Designing an antibody against ZapA

ZapA is a bacterial cell division protein that associates with FtsZ. The site considered here was mostly helical, with a hydrophobic patch flanked by charged side chains and a proline-containing turn. The binder was an antibody Fv, numbered sequentially along each chain. All structures and binding outcomes below were computed, and none came from an experiment.

Target sequence: MMSNVTLKIGGRQYAVACADGEEEHISELGQLIDDKIASMGPAGAQNESRALLFAALLMADELHEARNNRAKAAATAPPSSGPSLAELAPALEQIAQRIENLATRVENT

Starting design: VH: EVQLQESGPGLVQPSQSLSITCTVSGFSSEFDQDHWVRQSPGKGLEWLGVIDVDGNTLYNAAFISRLSISKDNSKSQVFFKMNSLQTNDTAIYFCVRSHVIRQRAPYWGQGTLVTVSA VL: DVLMTQTPLSLPVSLGDQASISCRSSQTVQDSSGINLLEWYLQKPGQSPKLLIYKASNRFSGVPDRFSGSGSGTDFTLKISRVEAADLGVYYCFQSLHTPPTFGGGTKLEIK

Backbone model:
Amino acid sequence: MMSNVTLKIGGRQYAVACADGEEEHISELGQLIDDKIASMGPAGAQNESRALLFAALLMADELHEARNNRAKAAATAPPSSGPSLAELAPALEQIAQRIENLATRVENT
Amino acid sequence: EVQLQESGPGLVQPSQSLSITCTVSGFSSEFDQDHWVRQSPGKGLEWLGVIDVDGNTLYNAAFISRLSISKDNSKSQVFFKMNSLQTNDTAIYFCVRSHVIRQRAPYWGQGTLVTVSA
Amino acid sequence: DVLMTQTPLSLPVSLGDQASISCRSSQTVQDSSGINLLEWYLQKPGQSPKLLIYKASNRFSGVPDRFSGSGSGTDFTLKISRVEAADLGVYYCFQSLHTPPTFGGGTKLEIK
Repeated sequence: MMSNVTLKIGGRQYAVACADGEEEHISELGQLIDDKIASMGPAGAQNESRALLFAALLMADELHEARNNRAKAAATAPPSSGPSLAELAPALEQIAQRIENLATRVENT
Repeated sequence: EVQLQESGPGLVQPSQSLSITCTVSGFSSEFDQDHWVRQSPGKGLEWLGVIDVDGNTLYNAAFISRLSISKDNSKSQVFFKMNSLQTNDTAIYFCVRSHVIRQRAPYWGQGTLVTVSA
Repeated sequence: DVLMTQTPLSLPVSLGDQASISCRSSQTVQDSSGINLLEWYLQKPGQSPKLLIYKASNRFSGVPDRFSGSGSGTDFTLKISRVEAADLGVYYCFQSLHTPPTFGGGTKLEIK
């Protein structure tokens, strides 16, 4: 049996079909995404695709940080090859640049 | 390396308007947001507002009736205008560039002192 | 507006001492993901503020490990395990969960 949940994300509404009993969980996930957009200030007022992409990048960055913290805590063997925060900054900048290039191409088409 | 420099009038009389230009040099991205922050003896550090790469703004409600932020991306300049200044608006005014992903530290200008006196 | 209350306002120390600075917010600064949007800055005389700690406990790149942040929700602490002359100045906490983002009133770390 299927249900519809309406998510309010970044000032926009999205209707999502889900299985019965999943409505609360899907709404909670939508609220998490909306909170991330709101936390970015004016970035949450950008066009729809860029707002969602920036929210996804922010959540991905938080996940990456959580993985690095677990790796540091688990490192009891030879020195970890895991990068310092300064070494990670270039990789994050490369990702940001690739997204800027994609957003520019989308806007120019 | 990103550098920000504020340029403002120094001295302003009460009831006049304040205009400050922030000139940004160095690399820029579509993730950049430009904030205005002031620092005064009475209120410390206060966030005033922000503008993103597309010109979208968000203002501190306490200042929204007299504050305007705009930008010219082709000149790498951000503009701050505040109307109806009073003596308690005397402060150092900073422009600050942040990135949506917060692992990068924001870049602060050196600040410009604005004194409001009769 | 979220009020950020720092204590103490002034913290005289001897070099080599441990220093501890408290920041309390009038509302939680922890988002729905469990992330504390709380930062610590140091402002030295004649300079703009510089980021030390983000997300309550993460040291920014280049910040010595004698700086540590802790806390969650509404109560946060910055500790400096061995104060050096370069650590003197005014420390600010800052929340960015709620609009407007707000700063604490500052804690001046100074020599006895």

In the starting model, heavy-chain F31, V100 and I101 lay against ZapA's hydrophobic M40, F54 and L57, while heavy-chain V50 and L58 met its P42. Salt bridges joined heavy-chain E30, light-chain D31 and light-chain K55 to the target's R50, K36 and E65, respectively. Each mutant was made from, and compared with, the best design so far.

The first mutant combined heavy-chain E30Y with light-chain K55R and was predicted to be harmless, with no real gain. Both positions lost their salt bridges. The tyrosine, in CDR-H1, rested against target R50 and L53 and made a backbone hydrogen bond to R50, while the arginine found no stable partner. The binder shifted and heavy-chain D52 took over the pairing with R50, which may have offset the losses. Neither change was kept.

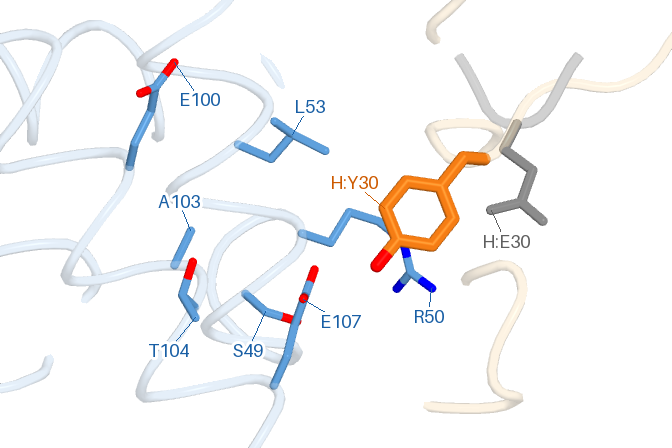
Heavy-chain E30Y near target R50, L53 and E107, with the old side chain in gray, the new one in orange and target residues in blue. Only one of the repeated predictions is pictured each time, with dashes for its possible hydrogen bonds; the text counts only contacts that most of the models share.

Heavy-chain V53Y, in CDR-H2, was predicted to make little difference. The valine had only grazed target R50, and the tyrosine made no lasting contact, suggesting a peripheral position. Light-chain Y54 gained a hydrogen bond to target E65, but the starting design stayed.

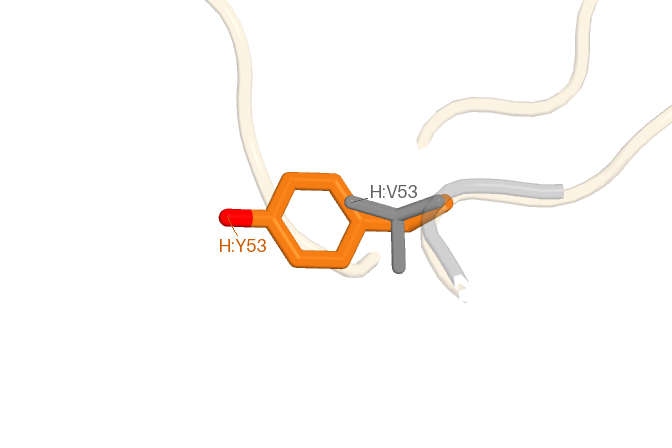
Heavy-chain V53Y, with the old binder overlaid on the new pose and no target residue near enough to draw.

The neighboring change, heavy-chain D52E, was predicted to be harmful. The aspartate had brushed target P42, A43 and Q46, whereas the mutant could not be placed reliably. Since the charge was unchanged, the longer side chain may have fitted poorly beside this turn.

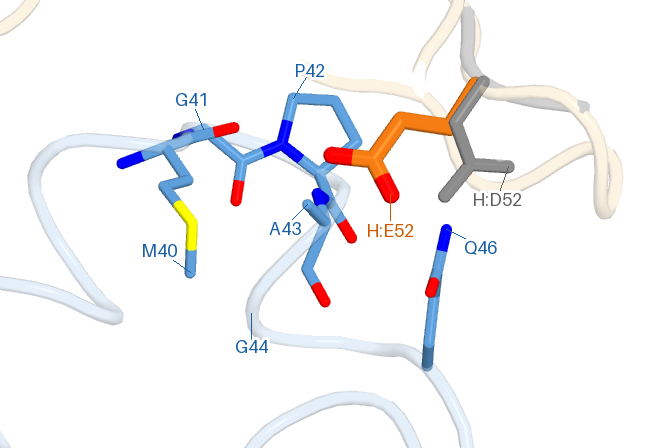
Heavy-chain D52E, overlaid on the earlier pose, near target P42, A43 and Q46.

Heavy-chain S28R and F31N together were also predicted to be harmful, and left the binding mode uncertain. S28 had no regular partner, but F31 had covered target F54 and L57. A small polar amide is a poor match for that greasy surface, although the added arginine could also have contributed.

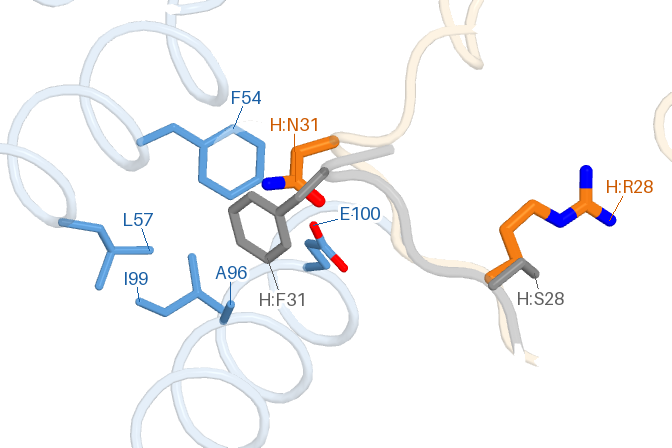
Heavy-chain F31N and S28R, with target F54 and L57 among the residues drawn.

Heavy-chain Q103W, in CDR-H3, was predicted to be neutral and was set aside. The glutamine had hydrogen-bonded to target D61, whereas the tryptophan leaned on target L58. Heavy-chain I101 also lost touch with D61, so the new hydrophobic contact perhaps only repaid what was given up.

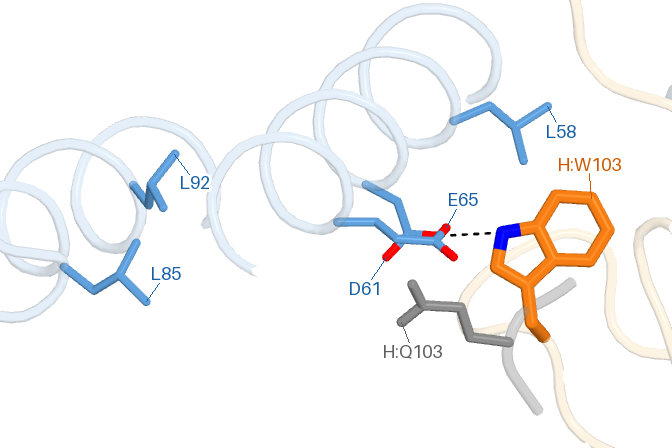
Heavy-chain Q103W near target L58, D61 and E65.

Pairing heavy-chain F31L with light-chain N58S was predicted to be harmless but brought no advantage. Leucine held on to target F54 without reaching L57, and serine skimmed target E65 much as asparagine had. An aromatic ring therefore seemed dispensable at heavy-chain position 31 if a sizeable hydrophobe remained.

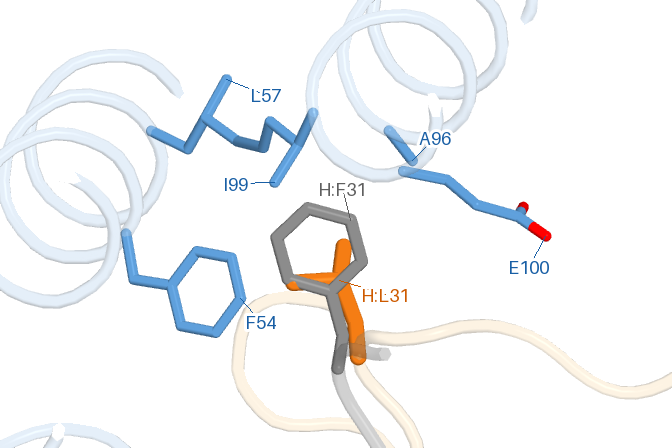
Heavy-chain F31L near target F54 and L57.

A mutant carrying heavy-chain E30I and Q33L was predicted to be harmful. These CDR-H1 changes removed the salt bridge to target R50 and a hydrogen bond to the backbone of target M40, and no dependable complex emerged. This mutant alone could not show which change was responsible.

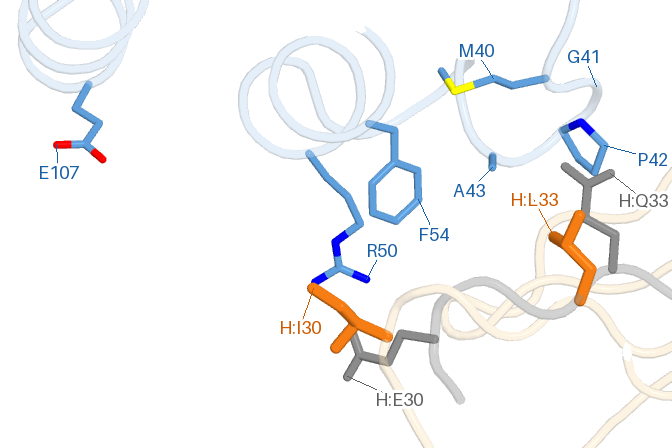
Heavy-chain E30I and Q33L near target M40, P42, R50 and F54.

Heavy-chain Q103L was predicted to be helpful, and it became the best design so far. Leucine gave up the hydrogen bond to target D61 and only brushed that residue. The contacts did not explain the gain.

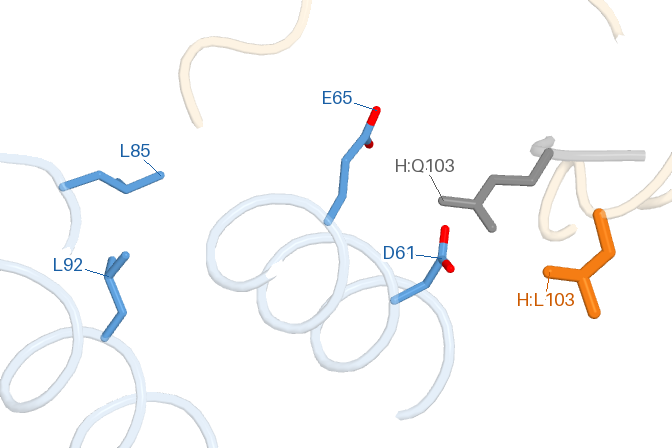
Heavy-chain Q103L near target D61 and E65.

With that leucine in place, light-chain P101Y was predicted to have no appreciable effect. This CDR-L3 proline had stood clear of ZapA, and the tyrosine just reached target G41, which has no side chain for a ring to lie against. The proline was retained.

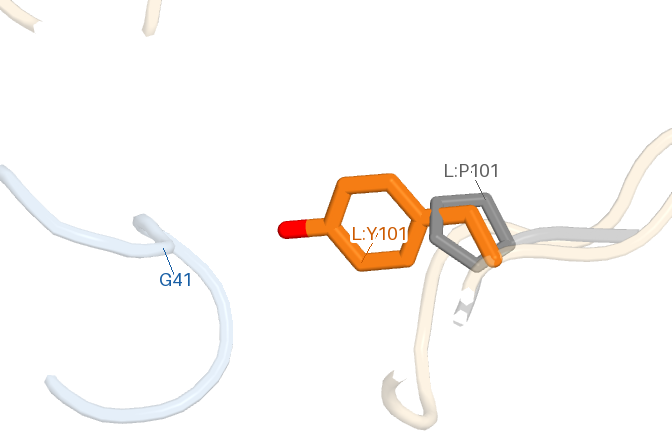
Light-chain P101Y beside target G41.

Heavy-chain E30Q with light-chain S33D was predicted to be very harmful, and the model could not settle on a pose. Glutamine removed the charge that paired with target R50. Aspartate replaced a CDR-L1 serine that hydrogen-bonded to target K36. Although an acid might suit a lysine, light-chain D31 already paired with K36, so acidic groups may have become crowded. Either change could have caused the loss.

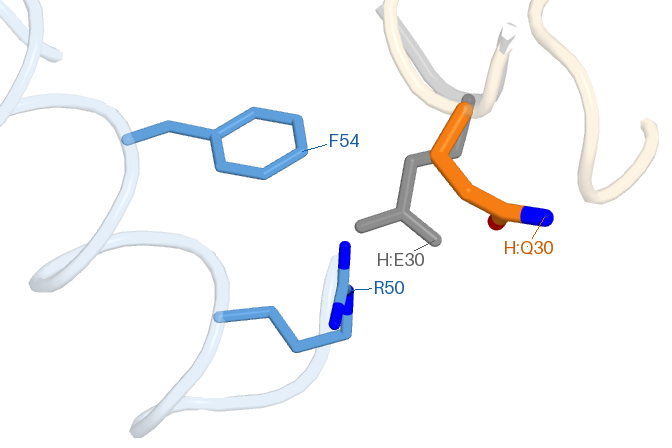
Heavy-chain E30Q, overlaid on the earlier pose, near target R50 and F54.

On its own, light-chain K55N was predicted to be severely harmful. The CDR-L2 lysine had formed a salt bridge with target E65, and with the short, neutral asparagine no trustworthy arrangement was found. Arginine had been tolerated here alongside heavy-chain E30Y even without that bridge, so positive charge near this acidic face may have mattered more than the exact pairing.

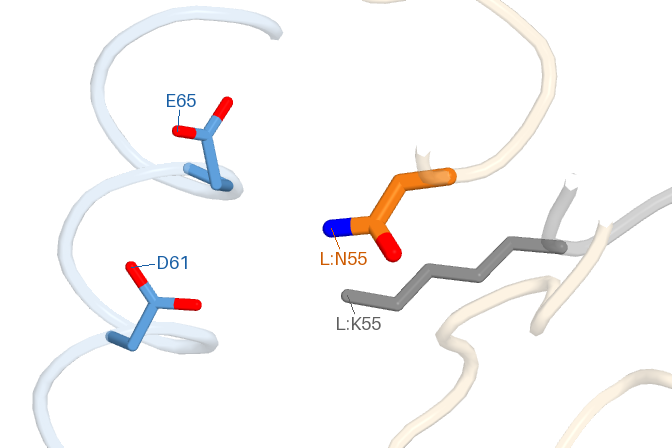
Light-chain K55N near target D61 and E65.

Heavy-chain D52S and N56Y, both in CDR-H2, were predicted to be helpful together and were carried forward. The aspartate had by now been resting on target P42, whereas serine hydrogen-bonded to Q46 and the backbone of A45. Tyrosine extended the asparagine's contact with target A45 across Q46 and N47. The binder moved, with heavy-chain Q33 switching its hydrogen bond from the backbone of target M40 to that of P42, and heavy-chain D54 bonding to the backbone of N47. A small side chain paired with a broad ring plausibly let the loop fit more closely, though neither was tested alone.

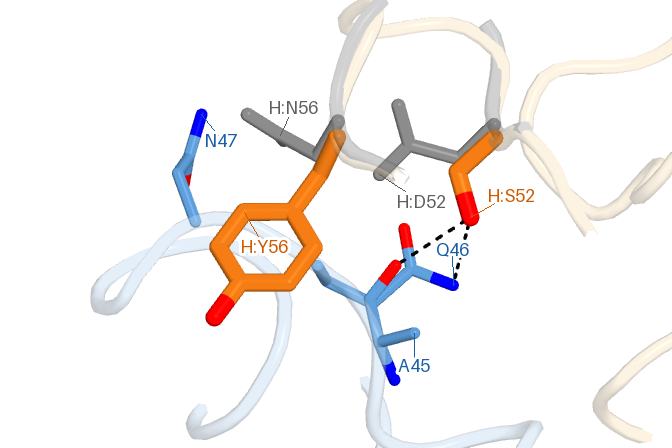
Heavy-chain N56Y and D52S near target A45, Q46 and N47, with the old binder overlaid on the new pose.

In this background, heavy-chain E30I alone was predicted to be harmful. Isoleucine reached target F54 but forfeited both the salt bridge and a backbone hydrogen bond to R50. Heavy-chain D54 also lost its contacts with target N47 and R50. Engaging R50 thus appeared to be worth more than extra hydrophobic contact, consistent with the earlier tolerance of a tyrosine that still held it.

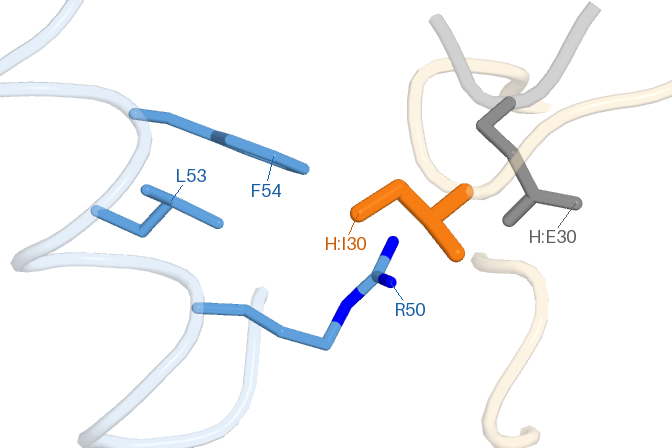
Heavy-chain E30I near target R50, L53 and F54.

The next mutant joined heavy-chain Q33L to the reversion L103Q. It was predicted to be very helpful and became the best design so far. L33 replaced the hydrogen bond to the backbone of target P42 with nonpolar contact, and as the binder shifted, heavy-chain V50, S52 and Y56 also gathered around that proline. S52 gave up its hydrogen bonds. The restored Q103 kept the leucine's contact with target L58 and added a hydrogen bond to S39. Enclosing the proline ring may have driven the gain, but the two changes were not separated. Q33L had earlier belonged to an unfavorable pair, a reminder that a change must be judged together with its partners and background.

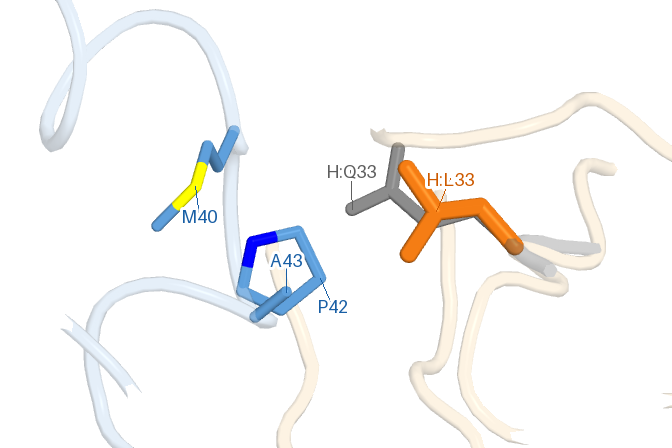
Heavy-chain Q33L near target M40, P42 and A43, with the old binder overlaid on the new pose.

Combining heavy-chain F31V and D54Y was predicted to be strongly harmful. Valine touched target F54 but not L57, while tyrosine lay against target Q46, which the aspartate had only grazed. Heavy-chain V100 came away from F54, and heavy-chain Q103 from S39 and L58. Since leucine at position 31 had missed L57 without penalty, this wider loosening of CDR-H3 seemed the likelier cause, whichever change set it off.

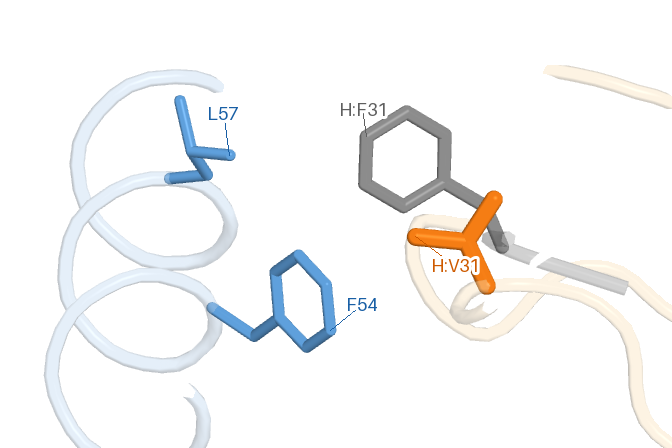
Heavy-chain F31V near target F54 and L57.

For heavy-chain F31Y with light-chain Y54I, the prediction was again very harmful, with no credible placement of the binder. The former added a hydroxyl to the ring that met target F54 and L57. The latter removed a framework tyrosine that lay against target E65 and hydrogen-bonded to it. A buried hydroxyl or the lost bond could each have been costly.

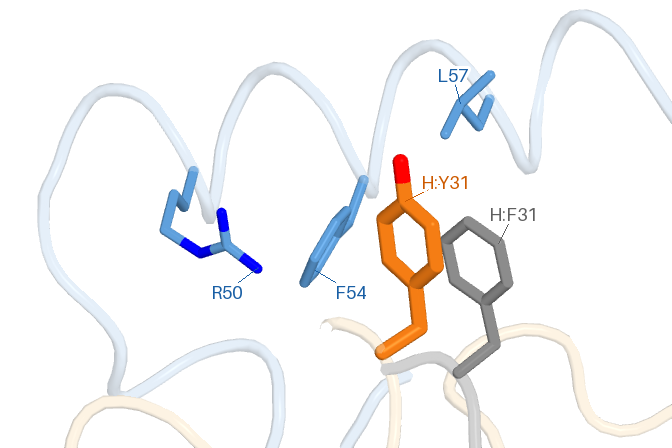
Heavy-chain F31Y near target R50, F54 and L57.

The best design overall carried heavy-chain Q33L, D52S and N56Y, with Q103 restored and the light chain unchanged. It was predicted to bind far better than the starting design, and its interface was modelled with confidence.

Final design: VH: EVQLQESGPGLVQPSQSLSITCTVSGFSSEFDLDHWVRQSPGKGLEWLGVISVDGYTLYNAAFISRLSISKDNSKSQVFFKMNSLQTNDTAIYFCVRSHVIRQRAPYWGQGTLVTVSA VL: DVLMTQTPLSLPVSLGDQASISCRSSQTVQDSSGINLLEWYLQKPGQSPKLLIYKASNRFSGVPDRFSGSGSGTDFTLKISRVEAADLGVYYCFQSLHTPPTFGGGTKLEIK

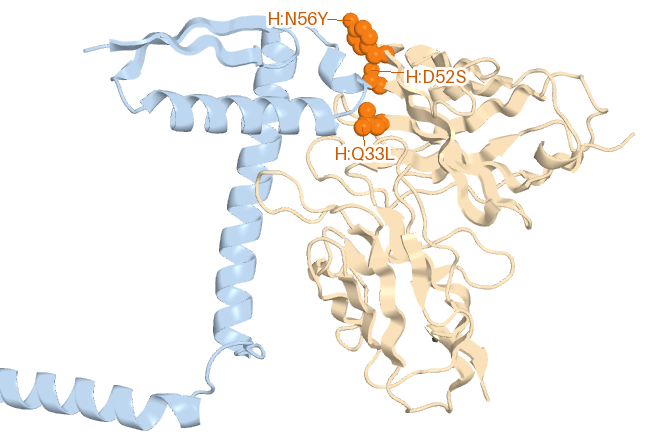
The final complex, with the target in pale blue, the binder in pale orange and side chains that differ from the start as orange spheres.

The predictions favored a binder that covered two nonpolar features of ZapA. Heavy-chain F31, V100 and I101 covered the patch formed by target M40, F54 and L57, with phenylalanine or leucine suiting position 31. Heavy-chain L33, V50, a small S52 and an aromatic Y56 surrounded target P42. Around these, the favored design matched the target's charges, with heavy-chain E30 at R50, light-chain D31 at K36, heavy-chain R102 at D61, and both heavy-chain R104 and light-chain K55 at E65. Hydrogen bonds from light-chain S32, S33 and Y54 and heavy-chain Q103 completed the rim.

The clearest things to avoid, according to the predictions, were losing the positive charge at light-chain 55, placing isoleucine at heavy-chain 30 and lengthening the acid at heavy-chain 52. Smaller branched or more polar residues at heavy-chain 31, an acid at light-chain 33, tyrosine at heavy-chain 54 and removal of light-chain Y54 were also suspect, although each was seen only alongside another change.